# Fitting a minibinder to a bacterial pyrophosphokinase

An arginine, with its long stem and charged tip, sits beside a patch of leucine, valine and isoleucine on our target, a bacterial 2-amino-4-hydroxy-6-hydroxymethyldihydropteridine pyrophosphokinase. The binder set against it had 68 residues. All structures and effects on binding here were computed by a prediction model, and none was measured.

Target sequence: MTESPDPAGRRPGEETVTLGLGSNLGDRLASLRRGWAAVGALDGVRPLDCSGIWETAYVGPGGAQPPYLNACARIATVLAPRALLTALQRIERDCGRPPATHLRPRILDLDILLFGDRLVREPDLVIPHPRLRERAFVLEPLAELDPGLILPDSGLTVGAVRAIIRAAGGPPVRPLPGGTLAWDGNDG

Starting binder: MSELGKFVIFLIKKLKDNGISFSNIEPEYRSEIISFFKKQVKSKNFDEVKKELTPEELELLIKILEEQ

Here is the predicted structure of the unmutated complex.
């Protein structure tokens, strides 16, 4: 097996990490785009690719609630899993609220879904993310990125897991027309 | 119970609750999924998993395993 050299290719010590991005409050698309830009600006992180944006219809009791927007993205990083989590949590806080709001809306969620083929089980850091296999709003954008990606805990591909979850039903998850995280699209 | 055991329980209950035939799953993934369930049935996890399934849910699992 031979790979061509790529000047922008992986650097020594880098691992590929898959992130989940979500927002259900405020200008959801702007929040996802700001979050992705902030992730790409972290020291030790290089953005690789991202899915389109998907919308999950709210199906629940009570009054109307905005649907979630979700996407998946991949980065290359030399950061350890705990260091990356800390950096992501800082981004969530920085994007999360104006100081004057008594209500504390959840504007941006950033999750570590996969970190190479690692299995991590710590009280506040579990990789693969424990809910990844059950959530259509994660699986649809993830399968868009890489349906052949193997989940290191089960050995199943993302495509296989998505196929099961689709067959099992659940709230509709649909692509958002024209919705992109695409880093370079903001300047284009 | 292991995360894989929990996942097996989740899948079987989801499929049973929604009345979904395994044949509705995209053909390109069926062999892979059957192989996964075969591994789980042979694992030490399975005694714990079995206790969490109803007889009807176990029948669904058996039916899936018999697809190949």
């Amino acid at each position: 097996m031979t790979e061509s050299p790529d000047p922008a290719g992986r650097r020594p010590g880098e691992e590929t990490v898959t992130l989940g991005l979500g927002s259900n409050l405020g200008d959801r698309l702007a929040s996802l785009r700001r979050g992705w830009a902030a992730v790409g600006a972290l020291d030790g992180v290089r953005p690789l690719d991202c899915s389109g944006i998907w919308e999950t219809a709210y199906v629940g009791p009570g009054g109307a609630q905005p649907p979630y927007l979700n996407a998946c993205a991949r980065i290359a990083t030399v950061l350890a899993p705990r260091a990356l989590l800390t950096a992501l949590q800082r981004i969530e806080r920085d994007c999360g609220r104006p100081p004057a709001t008594h209500l504390r809306p959840r504007i941006l969620d950033l999750d570590i879904l996969l970190f190479g083929d690692r299995l991590v089980r710590e009280p506040d850091l579990v990789i693969p993310h424990p809910r990844l296999r059950e959530r259509a709003f994660v699986l649809e954008p993830l399968a868009e990125l890489d349906p052949g990606l193997i989940l290191p805990d089960s050995g199943l591909t993302v495509g296989a897991v998505r196929a099961i979850i689709r067959a099992a039903g659940g709230p509709p998850v649909r692509p958002l027309p024209g919705g992109t995280l695409a880093w370079d699209g903001n300047d284009g | 119970m292991s995360e894989l055991g929990k996942f097996v329980i989740f899948l079987i209950k989801k499929l049973k609750d929604n009345g979904i035939s395994f044949s509705n799953i995209e053909p390109e993934y069926r062999s892979e999924i059957i192989s996964f369930f075969k591994k789980q049935v042979k694992s030490k996890n399975f005694d714990e998993v079995k206790k969490e399934l109803t007889p009807e849910e176990l029948e669904l699992l058996i039916k899936i395993l018999e697809e190949q």

That arginine is R133. The site also took in a target loop around D153 to T157 and the helix running from G159 to A168. The binder met it with two helices and their connecting loop. Each design was built on, and compared with, the best one so far, called the reference.

## Design 1: L4M + L15N + I25Q + F36L

This variant was predicted to bind far more weakly than the reference. The binder's L4 and F36 had rested on the target's S154, F36 also on L156, and I25 on I164, which L15 grazed. Polar residues at 15 and 25 may have disrupted hydrophobic packing, but the model could not place the variant reliably.

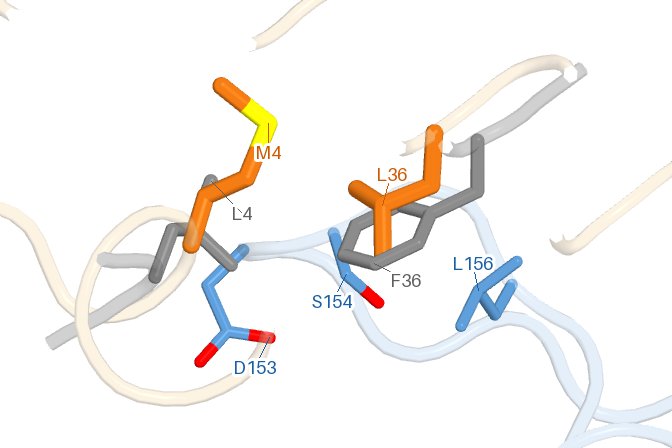
F36L and L4M near target D153, S154 and L156, with old side chains gray, new ones orange and target residues blue. Dashes in these pictures mark polar contacts in a single prediction; the text goes by what most predictions agree on, which may be fewer bonds.

## Design 2: F7Y + K14L + N18L + E32V

The predicted effect on binding was a large reduction. In the binder's first helix, Y7 hydrogen-bonded to the target's R133 backbone but lost V161, while both leucines added packing. In the second helix, E32 had hydrogen-bonded to the side chain and backbone of target T157. Valine cannot do that, which may have outweighed the gains.

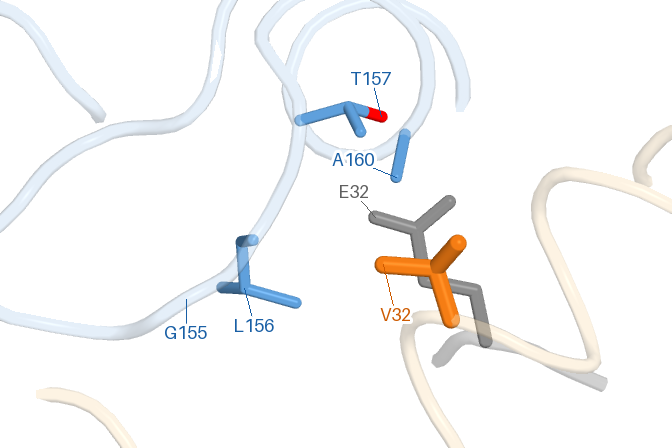
E32V beside target L156, T157 and A160.

## Design 3: F7L + L15H

With these changes, the binder was expected to bind worse. Its F7 had spanned the target's R133, L156 and V161, whereas leucine reached only R133. H15 lost a faint contact with target I164. The smaller side chain at 7 plausibly left the patch underfilled.

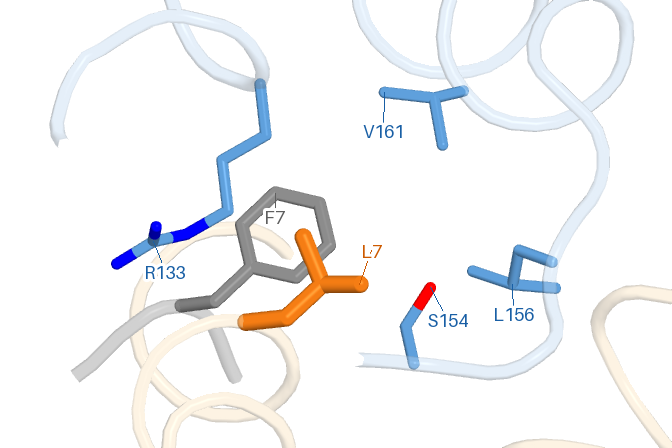
F7L among target R133, L156 and V161.

## Design 4: F7W + F10N + I33V + F36M

What followed was a severe impairment of predicted binding. The binder's W7 traded target V161 for I164. N10 gave up phenylalanine's packing on E134 and I165, V33 lost A160, and M36 lost S154. New contacts from the binder's loop apparently could not offset the thinner hydrophobic cover.

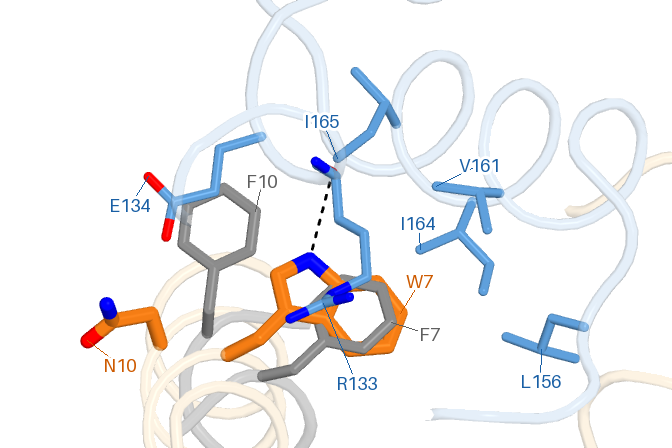
F7W and F10N near target R133, E134, I164 and I165.

## Design 5: K6E + F10W

The modelled complex held together more tightly, and this became the reference. The binder's W10 kept the target's E134 and I165 and added R133, although binder residues 7, 14 and 33 each shed a contact. A broad indole suits an arginine's stem and flat tip. Position 6 made no steady contact before or after, but its reversed charge could also have mattered.

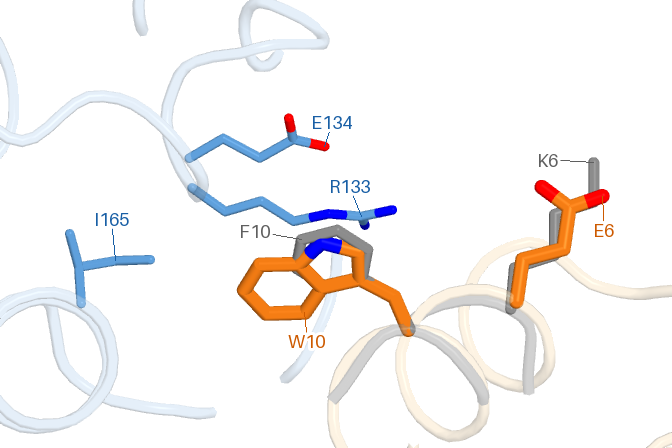
F10W and K6E with target R133, E134 and I165, the old binder laid onto the new pose.

## Design 6: F7W + W10F + L11Y + I25L

This variant's predicted binding was weaker than the reference's. The binder's W7 added target D153, Y11 added V161, and L25 settled on I164, while F10 lost I165. Giving up the tryptophan at 10 may have been costly, but the contacts alone did not explain the drop.

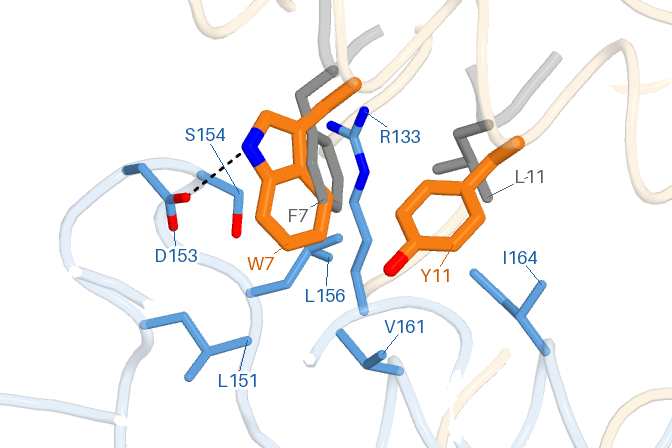
F7W and L11Y near target R133, D153, L156, V161 and I164.

## Design 7: F7Y + E32S

The computed effect was a steep fall in binding. The binder's Y7 touched the same target residues as phenylalanine: R133, S154 and L156. S32 lost the hydrogen bonds to T157 and only brushed the surface, suggesting that serine was too short.

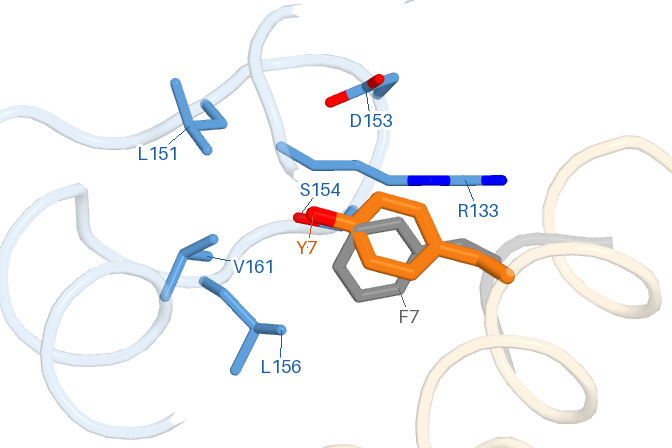
F7Y beside target R133, S154 and L156.

## Design 8: E3P + N24A

With this pair, the binder was expected to bind about as before, so the reference stayed. Its E3 had formed a salt bridge with target R121 while lying near the like-charged D153. Proline removed both the attraction and the repulsion, which perhaps cancelled. Position 24 had no steady contact in either form.

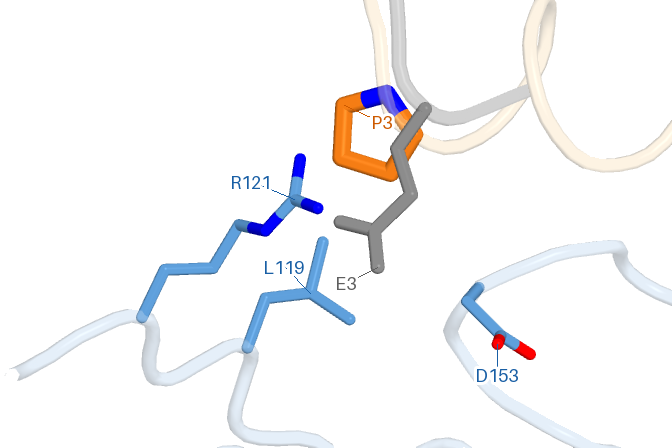
E3P near target L119, R121 and D153.

## Design 9: K14F + N24A

Predicted binding was enhanced, and both changes were carried forward. The binder's K14 had only skimmed the target's I164, I165 and A168, while phenylalanine lay against all three, a natural match for a nonpolar helix face. A24 just reached A167. The ring seemed the likelier contributor, though it was not tested alone.

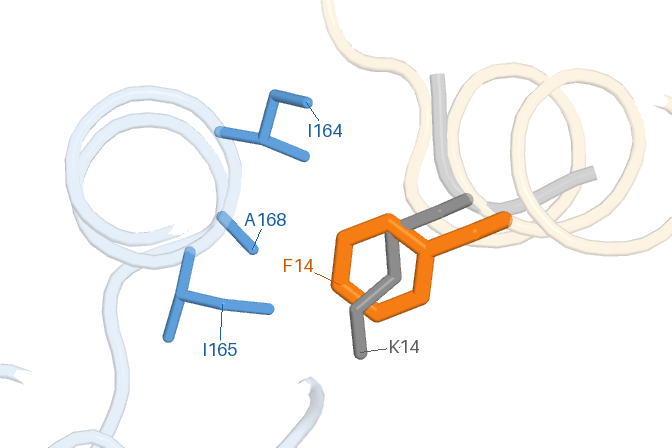
K14F at target I164, I165 and A168.

## Design 10: E3N + F36Y

The modelled complex was about as tight as the reference, which remained in place. The binder's N3 kept target L119 and D153 without the R121 salt bridge, and Y36 preserved the packing on S154 and L156. That bridge again looked dispensable.

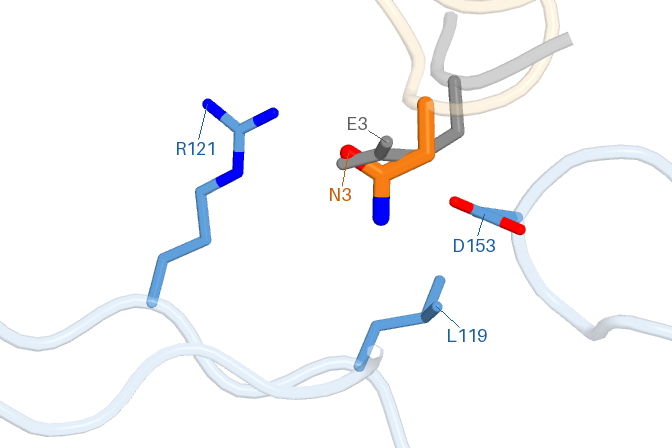
E3N near target L119, R121 and D153.

## Design 11: F7N + E32I

Predicted binding for this variant was much weaker. The binder's N7 hydrogen-bonded to target R133 and the D153 backbone but left L156. I32 lost the bonds to T157, and neighboring packing loosened. The new polar contacts seemed a poor exchange for the ring and the carboxylate.

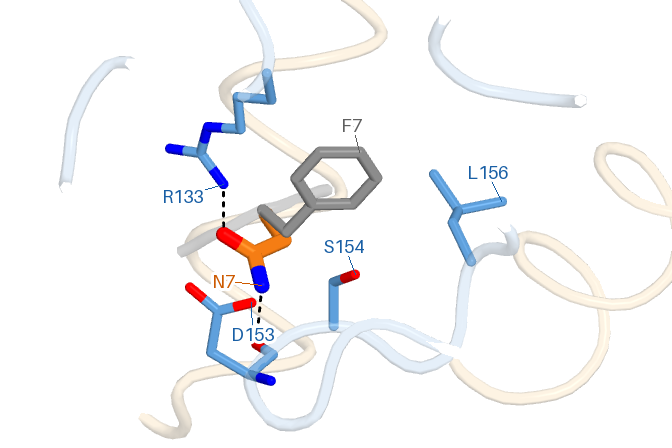
F7N among target R133, D153, S154 and L156.

## Design 12: F14E + F36M

The effect on predicted binding was neutral, and neither change was kept. The binder's E14 abandoned target I164 and I165, and M36 retained only L156. Meanwhile L4 gained a backbone hydrogen bond with D153, and I25 reached A163. These may have compensated, or the ring at 14 mattered less than its contacts implied.

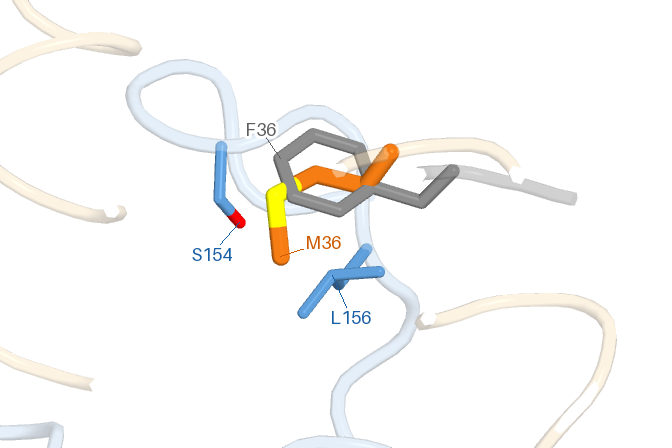
F36M beside target S154 and L156.

## Design 13: E3H + E32D

Here the binder was expected to bind less well. Its H3 swapped the salt bridge to target R121 for a hydrogen bond to the P152 backbone. D32 kept glutamate's charge but lost its bonds to T157. Aspartate is one carbon shorter, so reach appeared to matter.

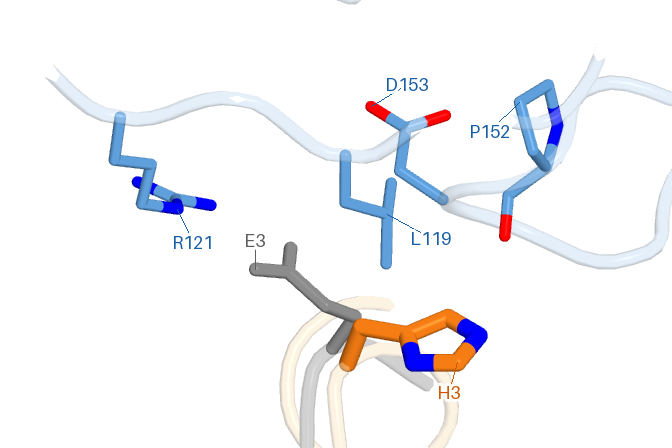
E3H near target R121, P152 and D153.

## Design 14: F14Y + E32T

What followed was a large loss of predicted binding. The binder's Y14 preserved the contacts with target I164, I165 and A168. T32 could not reproduce the bonds to T157 despite its hydroxyl, making it the more probable cause.

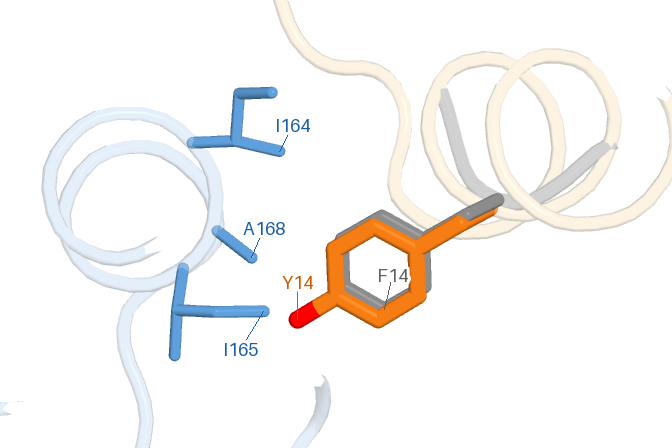
F14Y at target I164, I165 and A168.

## Design 15: F7K + W10Y

The modelled complex was far less tight than the reference. The binder's Y10 kept target R133 and hydrogen-bonded to E134, but K7 lost R133 and L156, and nearby packing slipped. Lysine probably fitted poorly between a positive arginine and a nonpolar leucine.

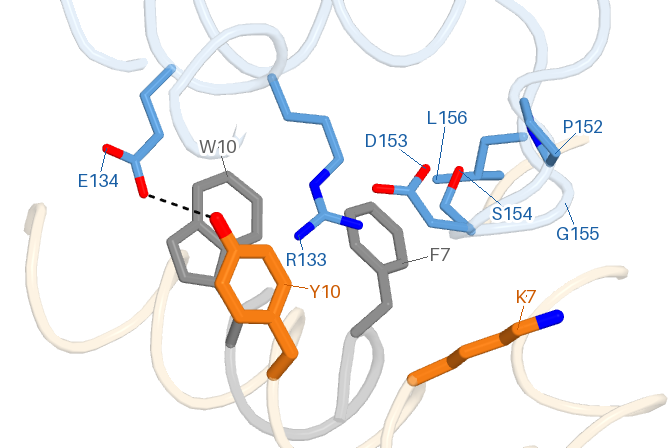
F7K and W10Y near target R133, E134, S154 and L156.

## Design 16: E3A + L4K + R30Q + F36M

This variant was predicted to bind more strongly and became the reference. The binder's A3 kept target L119 and D153 while dropping the R121 salt bridge. K4 still rested on S154 and gained a backbone hydrogen bond with D153. M36 held only L156, and position 30 stayed clear of the target.

Removing an acid and adding a base near D153 may have helped. The backbone bond needed no lysine, since it also appeared in design 12, which shared F36M.

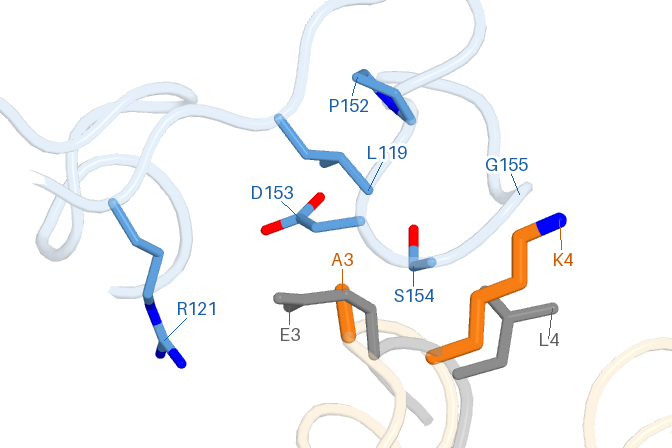
L4K and E3A near target L119, R121, D153 and S154.

## Design 17: E6K + F7Y

The predicted effect was neutral, leaving the reference unchanged. The binder's E6 had by now formed a salt bridge with target R121, which lysine lost. Y7 matched phenylalanine's contacts with R133, S154 and L156. Tyrosine thus looked tolerable, pointing to other changes, notably at 32, for the losses in designs 2 and 7.

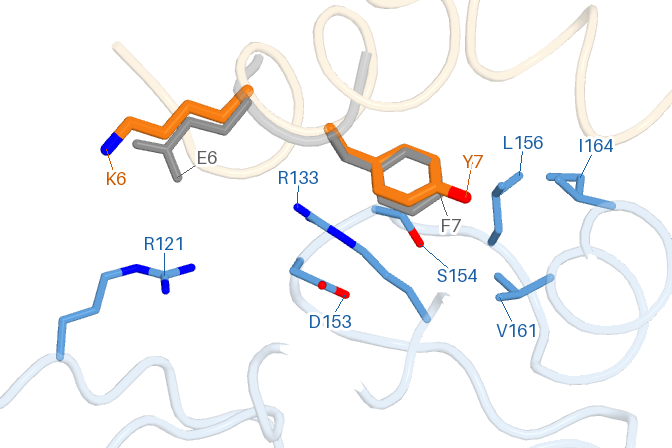
F7Y and E6K near target R121, R133, S154 and L156.

## What the target wants

Design 16 was best overall, with a confidently modelled interface and far stronger predicted binding than the start. It carried E3A + L4K + K6E + F10W + K14F + N24A + R30Q + F36M.

Final binder: MSAKGEFVIWLIKFLKDNGISFSAIEPEYQSEIISMFKKQVKSKNFDEVKKELTPEELELLIKILEEQ

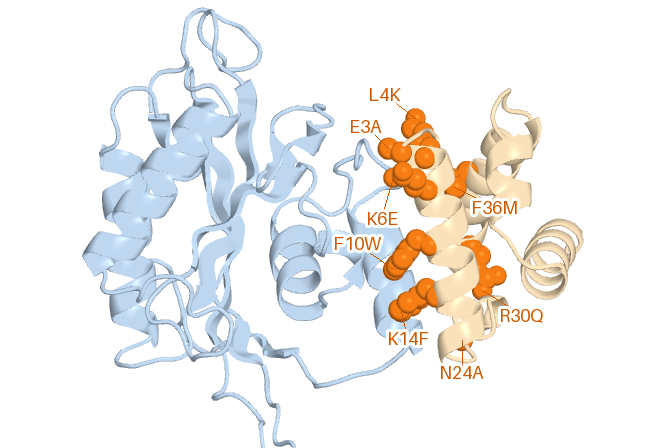
The final complex, with the target pale blue, the binder pale orange and side chains that differ from the start as orange spheres.

The predictions favor phenylalanine or tyrosine at binder position 7, against the target's R133, S154 and L156, and tryptophan at 10, across R133, E134 and I165. They also favor glutamate at 32, long enough to hydrogen-bond with T157. Every design that replaced it fared worse, though always alongside other changes.

Around these anchors, the modelled interface has nonpolar cover for the target helix from the binder's L11, F14, I20, I25, Y29 and I33, with the ring at 14 apparently negotiable. Position 36 accepts phenylalanine, tyrosine or methionine against L156. Position 3 tolerates uncharged residues, and salt bridges to R121 seem optional.

The predictions argue against leucine, asparagine, lysine or tryptophan at 7, a small polar residue at 10, and anything short or nonpolar at 32.